A phenylalanine on a helix of the target stood out in this site, with two tyrosines and a valine of the starting binder gathered against its ring. The target was a bacterial protein annotated as a predicted transcriptional regulator, and the binder was a helical minibinder of 74 residues. Nothing was measured in the laboratory: all structures and outcomes described here were computed.

Target sequence: MNDELAQVFGYESAEDYKRSMAEREELHTKSEKLYGKQPNEWPTITINWDYRPESQRYCFDGLSKSEFDEFYPNGLVLGHMPLKEFDRYLCHFSRRDGDELWKVGSQSKLAKMIVYLSEGKPITPPVIKPVENSEVIFQGGHHRYAVAKAIGLGEIPIYAYRESVDELNRFMNIRWA

Starting binder sequence: SEEEEAYAEAIALLELALERTKDKHDRPYIRRLIRMAKRGRAGPDPDDSVEELEFLTYVFIVYTFGPEFLALAR

In silico complex, binder last:
């Protein structure tokens, strides 16, 4: 890997690439022990939610600042809702009902999220969008939601598009900030 | 390979979705998924598996355009 090739893949330099790969490998190694484990076997998690406006782009798995500012010049709208109530409106494939915790999506990403959150690092709320039949889908935050649900979090923060607030209010009881 | 075909199919679906969508909020999300797919196919150490890409693409396409849209990339 040289600096030119690293920049094509979104790294600042070959050194940045090497550091990033070492961090990923360390997280991967720590996370392998958690595959398939139930929440009572997890390290203790207290989710440190990051509501700062400059962090909102991370709701989309690191959307660039310029893209975020172009498409969301007024930012996202923060709301809160009891997690059990929110769960009723989430599309079926995203809910992870019953024994689906480790069967839906990536086991590797879920395990890494558990480690990341157990280390107290900040995380942005999931982003929702309304769809037909009074349901919502995520446009970011599948794994942070999965952890929040698994540990029994009572209330979940959510982001929504400003233009979606009226539609969401027709079928959800969100406490907007 | 099966993996290479899955990435190519996902990219084709997502590029068609980008062309067809009327919801401005979908455009940056679709672009993100396309970058994820291209990075996974060609990148030195893809962070996301093809299974994760397929899952995210499937949910988005089915709930945004309907399941019939999945056939258009073939």
């Amino acid at each position: 890997m040289n600096d030119e090739l690293a920049q094509v893949f979104g790294y600042e330099s070959a050194e940045d690439y090497k550091r990033s790969m070492a961090e990923r490998e360390e997280l991967h190694t720590k996370s392998e022990k958690l595959y398939g484990k139930q929440p009572n076997e997890w390290p203790t998690i207290t989710i440190n939610w990051d509501y700062r406006p400059e962090s909102q782009r991370y709701c989309f798995d690191g959307l660039s600042k310029s893209e975020f500012d172009e498409f969301y010049p007024n930012g996202l709208v923060l709301g809160h809702m009891p997690l059990k109530e929110f769960d009723r409106y989430l599309c079926h494939f995203s809910r992870r009902d019953g024994d689906e915790l480790w069967k839906v999506g990536s086991q590797s990403k879920l395990a890494k999220m558990i480690v990341y959150l157990s280390e107290g690092k900040p995380i942005t709320p999931p982003v929702i969008k309304p769809v037909e039949n009074s349901e919502v889908i995520f446009q970011g935050g599948h794994h942070r939601y999965a952890v929040a649900k698994a540990i029994g979090l009572g209330e979940i923060p959510i982001y929504a598009y400003r233009e979606s607030v009226d539609e969401l209010n027709r079928f959800m009881n969100i406490r907007w900030a | 390979s099966e993996e290479e075909e899955a990435y190519a199919e996902a990219i084709a679906l997502l590029e068609l979705a980008l062309e067809r969508t009327k919801d401005k909020h979908d455009r940056p999300y679709i672009r993100r998924l396309i970058r994820m797919a291209k990075r996974g196919r060609a990148g030195p150490d893809p962070d996301d598996s093809v299974e994760e890409l397929e899952f995210l693409t499937y949910v988005f396409i089915v709930y945004t355009f309907g399941p019939e849209f999945l056939a258009l990339a073939r």

That phenylalanine, Phe93, met the binder's third helix, as did the target's His142. The binder's second helix lay along the target's Leu63, Phe71 and Tyr72, and the loop between these helices reached the target's Phe9, Tyr17, Lys109 and Lys112. Each mutant was made from the running best, initially the starting design, and compared with it.

H25M, in the binder's second helix, was predicted to weaken binding. His25 had rested against the target's Tyr72 and Tyr161, hydrogen bonding to Glu163 through its side chain and to Tyr72 through its backbone. The mutant could not be placed on the target with confidence, so its contacts were unknown. Methionine can lie against aromatic rings but cannot donate a side-chain hydrogen bond to a glutamate, which may have been the cost.

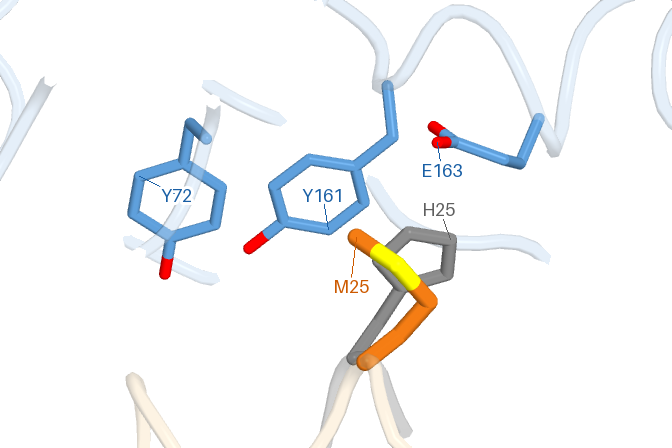
H25M is shown with the old side chain in gray, the new one in orange, and the target's Tyr72, Tyr161 and Glu163 in blue. Throughout, dashed lines are the polar contacts of just the one model drawn; the discussion ignores those that don't recur across predictions.

E52F, in the third helix, scored far below the starting design. Glu52 had accepted a hydrogen bond from the backbone of the target's Ser106 and lain against both Ser106 and Lys109. No reliable arrangement of the complex emerged with phenylalanine. A backbone amide and a nearby lysine make a natural home for a carboxylate, and a bulky, uncharged ring probably suited neither.

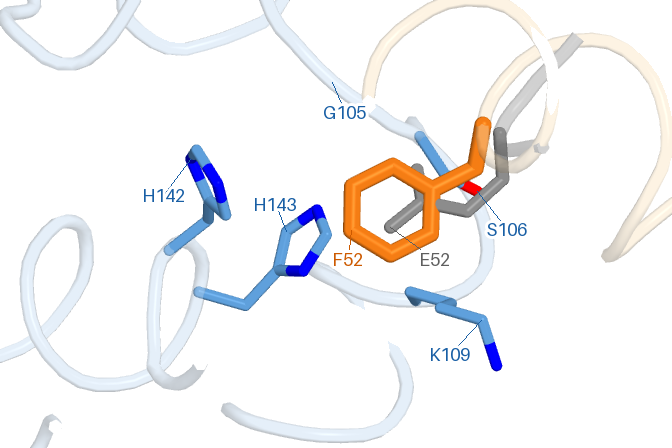
E52F is shown with the target's Gly105, Ser106, Lys109, His142 and His143.

L56N, one turn along the same helix, was expected to hurt badly. Leu56 had made a nonpolar contact with the target's His142, while the asparagine mutant had no trustworthy bound position. The shorter, polar side chain may have covered the histidine poorly, and asparagine is also less favorable than leucine within a helix.

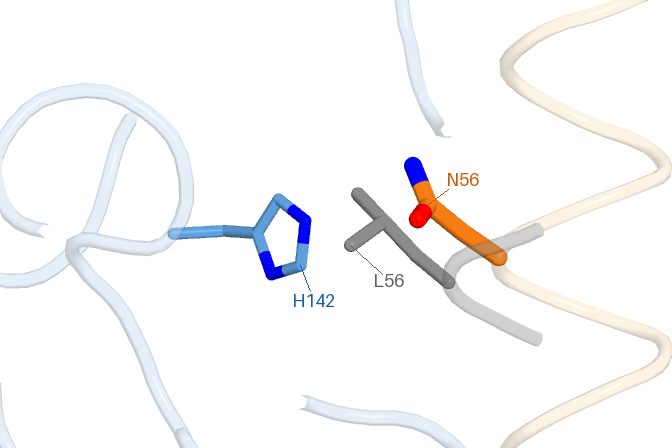
L56N is shown beside the target's His142.

With L56E, predicted affinity decreased sharply, and the binder's placement was again uncertain. Glutamate forms helices readily, so helix preference alone seemed unlikely to account for both results. The simpler inference was that position 56 needed a nonpolar side chain, either to face the target's His142 or to support the binder's own fold.

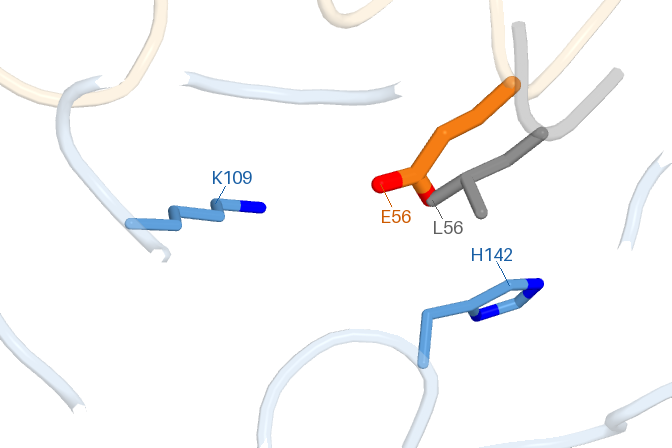
L56E is shown with the target's Lys109 and His142.

D48S, in the loop before the third helix, was predicted to weaken binding greatly. Asp48 had formed a salt bridge with the target's Lys109, an interaction that neutral serine cannot make. Losing negative charge near a basic patch was a plausible cause, as was a change in the loop's shape, but the modelled complex was too uncertain to decide. The starting design remained the running best.

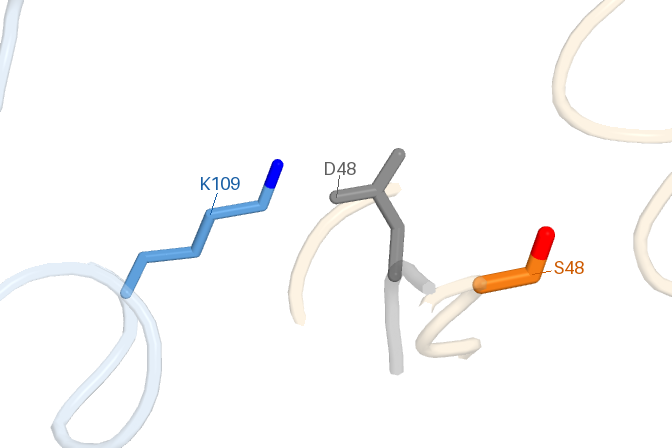
D48S is shown beside the target's Lys109.

P28V, in the second helix, scored above the starting design and became the running best. Pro28 had touched the target's Leu63, Phe71 and Tyr72, whereas Val28 touched only Phe71 in this model. Nearby, the binder's Lys24 traded its salt bridge with Glu163 for a hydrogen bond to the backbone of Phe71, and its His25 gained a side-chain hydrogen bond to Tyr72 and contact with Lys129. The binder's Arg32 and Asp47 lost packing against Asp61 and Arg24, respectively. Since valine added no contact itself, the benefit may have come from restoring the backbone amide hydrogen that proline lacks, letting the helix settle differently.

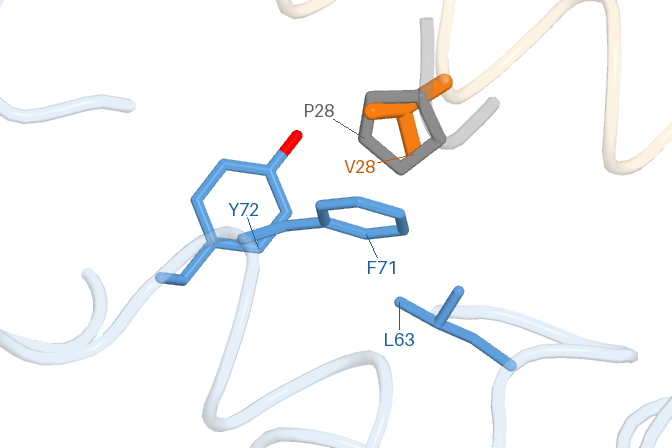
P28V is shown with the target's Leu63, Phe71 and Tyr72.

Y58I, in the third helix, brought a large decrease in predicted affinity. Tyr58 had leaned on the target's Phe93, and with isoleucine there was no dependable model of the complex. A side chain that branches next to the backbone may have fitted badly in a space previously filled by a flat ring.

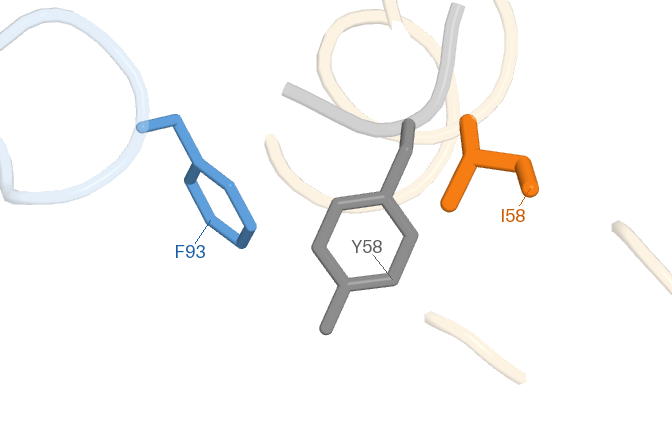
Y58I is shown beside the target's Phe93.

Y58H was predicted to strengthen binding greatly, and it joined P28V in the running best. Unlike the tyrosine, His58 held no consistent contact with the target in this model. The gains appeared in the binder's second helix, where Arg35 met the target's Gly62 and Arg39 formed a salt bridge with the target's Asp61. Local contacts did not explain so large an effect. One reading that also fitted the isoleucine result was that the position preferred a flat ring, and that a smaller one let the binder seat better.

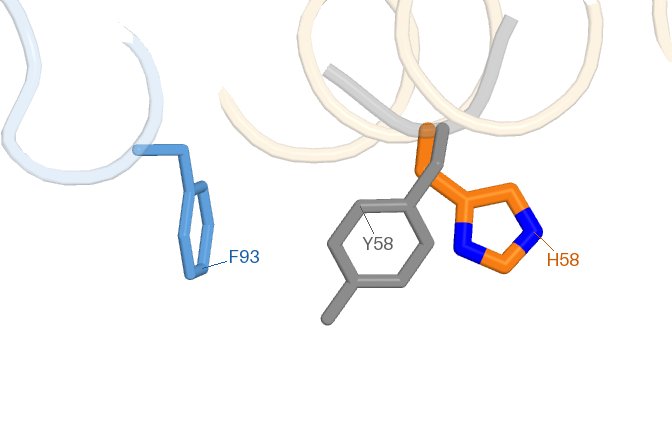
Y58H is shown beside the target's Phe93.

P44V, in the loop after the second helix, was expected to help and was carried forward. In the running best, Pro44 had lain against the target's Phe9 and Tyr17, with a hydrogen bond from its backbone to Tyr17, and valine kept all of this. Elsewhere, the binder's Arg32, Met36 and Arg39 gained contact with the target's Gly62, Asp61 and Tyr11, respectively, while its Arg35 eased off Val8 and its Leu56 off His142. Valine perhaps preserved the nonpolar fit while freeing the loop to adjust.

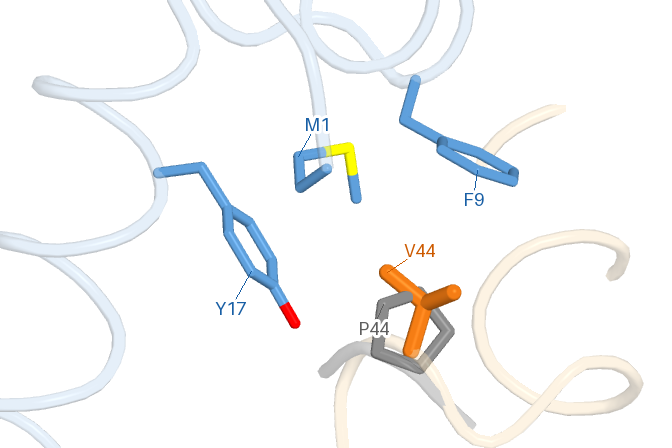
P44V is shown with the target's Met1, Phe9 and Tyr17.

V28I scored about level with the running best and was not kept. Val28 by then reached the target's Leu63 and Phe71, while isoleucine reached Phe71 and Tyr72. This hydrophobic patch seemed to accept either branched side chain, with the extra carbon merely exchanging one neighbor for another.

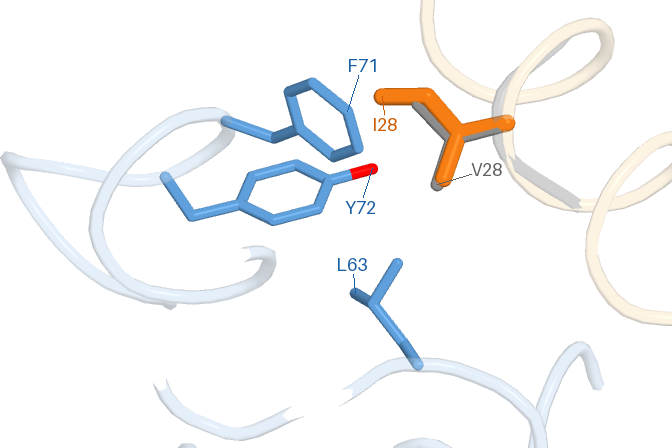
V28I is shown with the target's Leu63, Phe71 and Tyr72.

V28P, which restored the original residue, was predicted to weaken binding substantially. Proline retained contact with the target's Phe71 but not Leu63. The binder's Lys24 regained its salt bridge to Glu163, while its His25 lost a hydrogen bond to Tyr72 and its packing against Tyr72 and Lys129. This reversed much of the earlier rearrangement, supporting the inference that position 28 mattered partly through how it positioned His25.

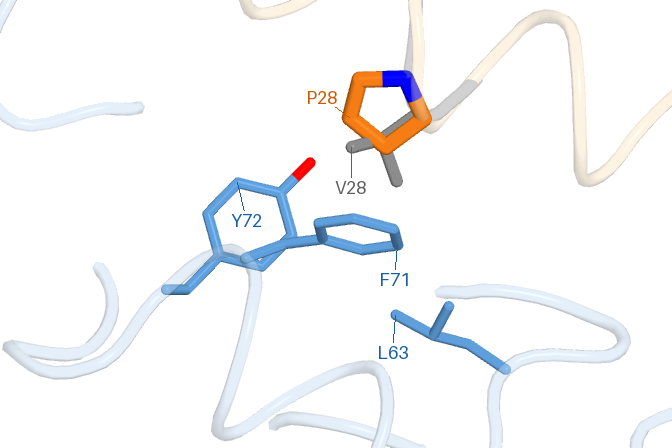
V28P is shown with the target's Leu63, Phe71 and Tyr72.

With Y29Q, in the second helix, predicted affinity decreased steeply. Tyr29 had rested on the target's Gln139, and glutamine kept that contact while also reaching Phe60. However, the binder's Asp23 lost its salt bridge to the target's Lys129, and its Asp26 lost both packing against Lys129 and a hydrogen bond to Gln139. The rigid ring may have held this polar network in place in a way that a flexible amide could not.

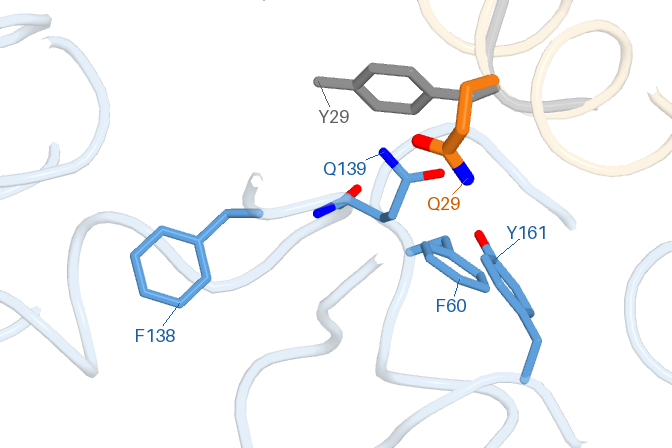
Y29Q is shown with the target's Phe60, Phe138, Gln139 and Tyr161.

D48K, a charge reversal in the loop, scored below the running best. Asp48 had by this stage come to sit near the target's Asp61, a like charge. Lysine turned that repulsion into a salt bridge but brought its own positive charge close to the target's Lys109. The binder's Ala42 gained contact with Phe9 and its Asp47 shifted its packing from Lys109 to Lys112, while its Glu52 lost a hydrogen bond to His142 and its Val59 parted from Ile137. Together with the serine result, this suggested that an acid suited the loop better, despite the mixed charges around it.

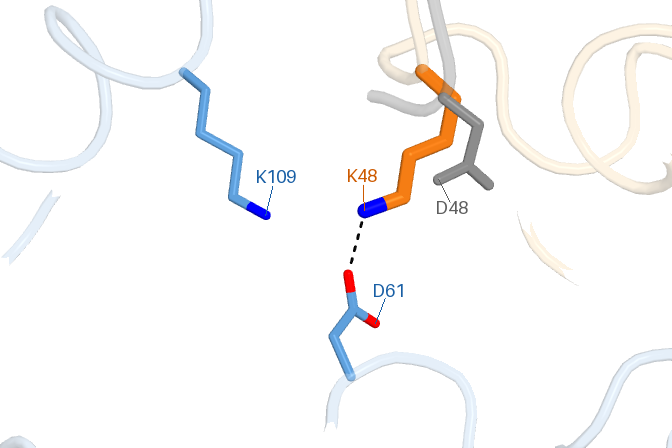
D48K is shown with the target's Asp61 and Lys109.

A8D, in the first helix, left predicted affinity essentially unchanged and was not retained. Neither alanine nor aspartate made lasting contact with the target, so the added charge presumably lay too far from the interface to matter.

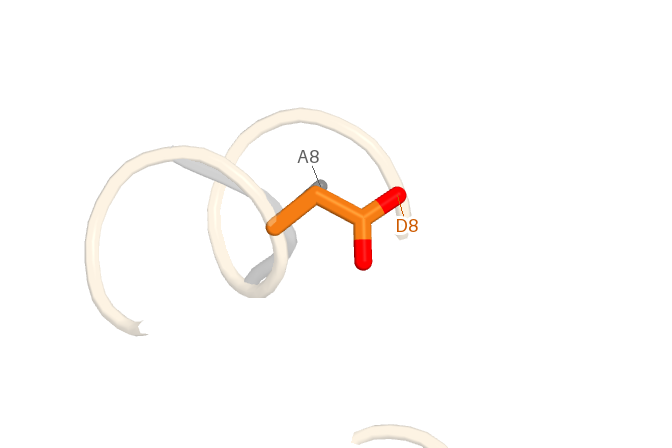
A8D is shown with no target residue near enough to be drawn.

L56I, in the third helix, was expected neither to help nor to hurt, and leucine stayed. Both side chains only grazed the target's His142, and the loss of a hydrogen bond from the binder's Tyr63 to the target's His92 carried no evident cost. Tolerance of isoleucine fitted a need for nonpolar character here, although the polar replacements had been tested in an earlier design.

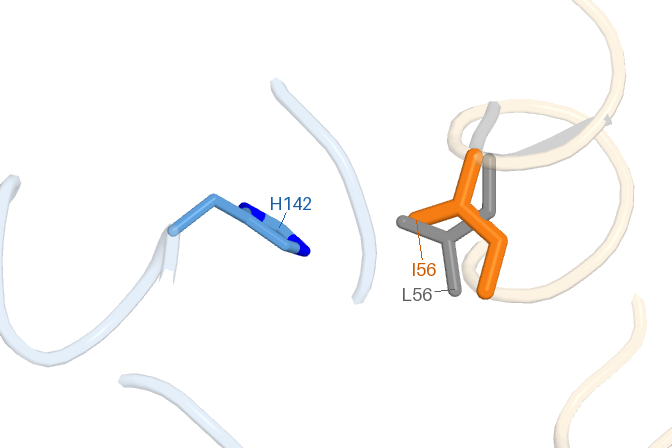
L56I is shown beside the target's His142.

K24V, at the start of the second helix, scored about the same as the running best and was set aside. Lys24 had donated a hydrogen bond to the backbone of the target's Phe71, whereas valine found no stable partner. A bond from a flexible lysine, which must compete with water, was apparently worth little.

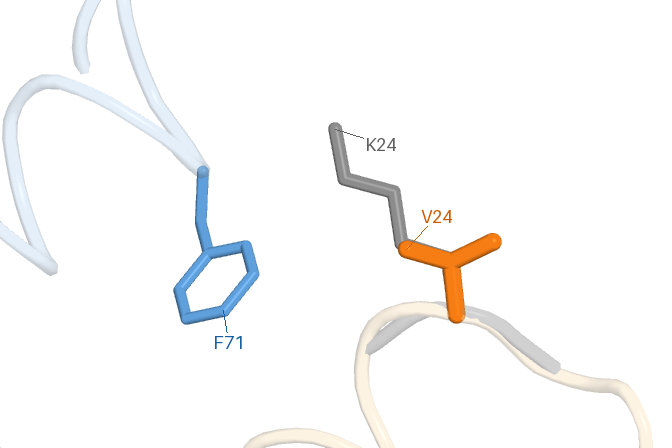
K24V is shown beside the target's Phe71.

R35F, farther along that helix, was predicted to weaken binding severely. Arg35 had hydrogen bonded to the backbones of the target's Val8 and Gly62, lain along Phe9, Gly10 and Gly62, and formed a salt bridge with Glu67. Phenylalanine offered only nonpolar contact with Val8 and Phe9. The binder's Met36 also lost contact with Asp61, and its Arg39 lost both packing against Tyr11 and the salt bridge to Asp61. Arginine's charged, hydrogen-donating tip probably anchored this whole stretch.

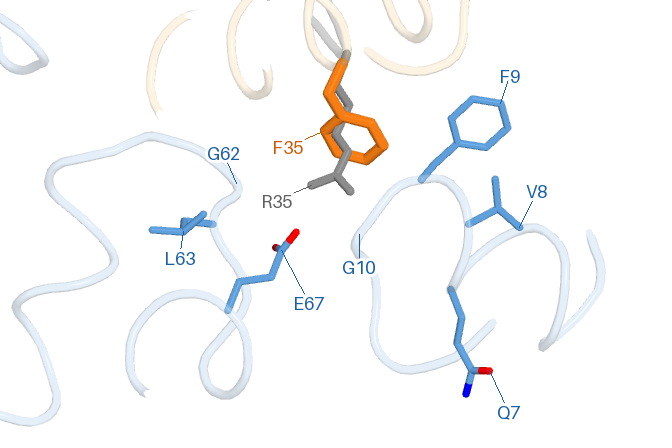
R35F is shown with the target's Gln7, Val8, Phe9, Gly10, Gly62, Leu63 and Glu67.

The best design overall was P28V+P44V+Y58H, which scored far above the start and had a confidently predicted interface.

Final binder sequence: SEEEEAYAEAIALLELALERTKDKHDRVYIRRLIRMAKRGRAGVDPDDSVEELEFLTHVFIVYTFGPEFLALAR

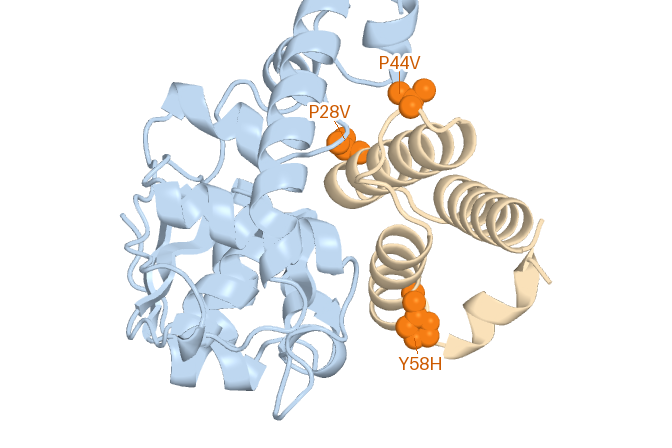
The whole final complex is shown with the target in pale blue, the binder in pale orange, and the side chains of P28V+P44V+Y58H as orange spheres.

Along the binder's second helix, the predictions favored histidine at 25 against the target's Tyr72 and Glu163, valine or isoleucine at 28 on Phe71, tyrosine at 29 beside Gln139, and arginine at 35 to reach Glu67 and the nearby backbone. Acids at 23 and 26 paired with the target's Lys129, and arginines at 32 and 39 engaged its Asp61, though none of these was varied. In the loop, the predictions favored valine at 44 against the target's Phe9 and Tyr17, and aspartate at 48. In the third helix, they favored glutamate at 52 facing Ser106 and Lys109, an aliphatic residue at 56, and histidine at 58, which in the final model did touch the target's Phe93, alongside the binder's untested Phe55, Val59 and Tyr63.

Binder positions 8 and 24 tolerated the replacements tried. The predictions disfavored proline at 28 and, relative to valine, at 44, along with methionine at 25, glutamine at 29, isoleucine at 58, polar residues at 56, loss of the acid at 48, and phenylalanine in place of the charged, hydrogen-bonding side chains at 35 and 52.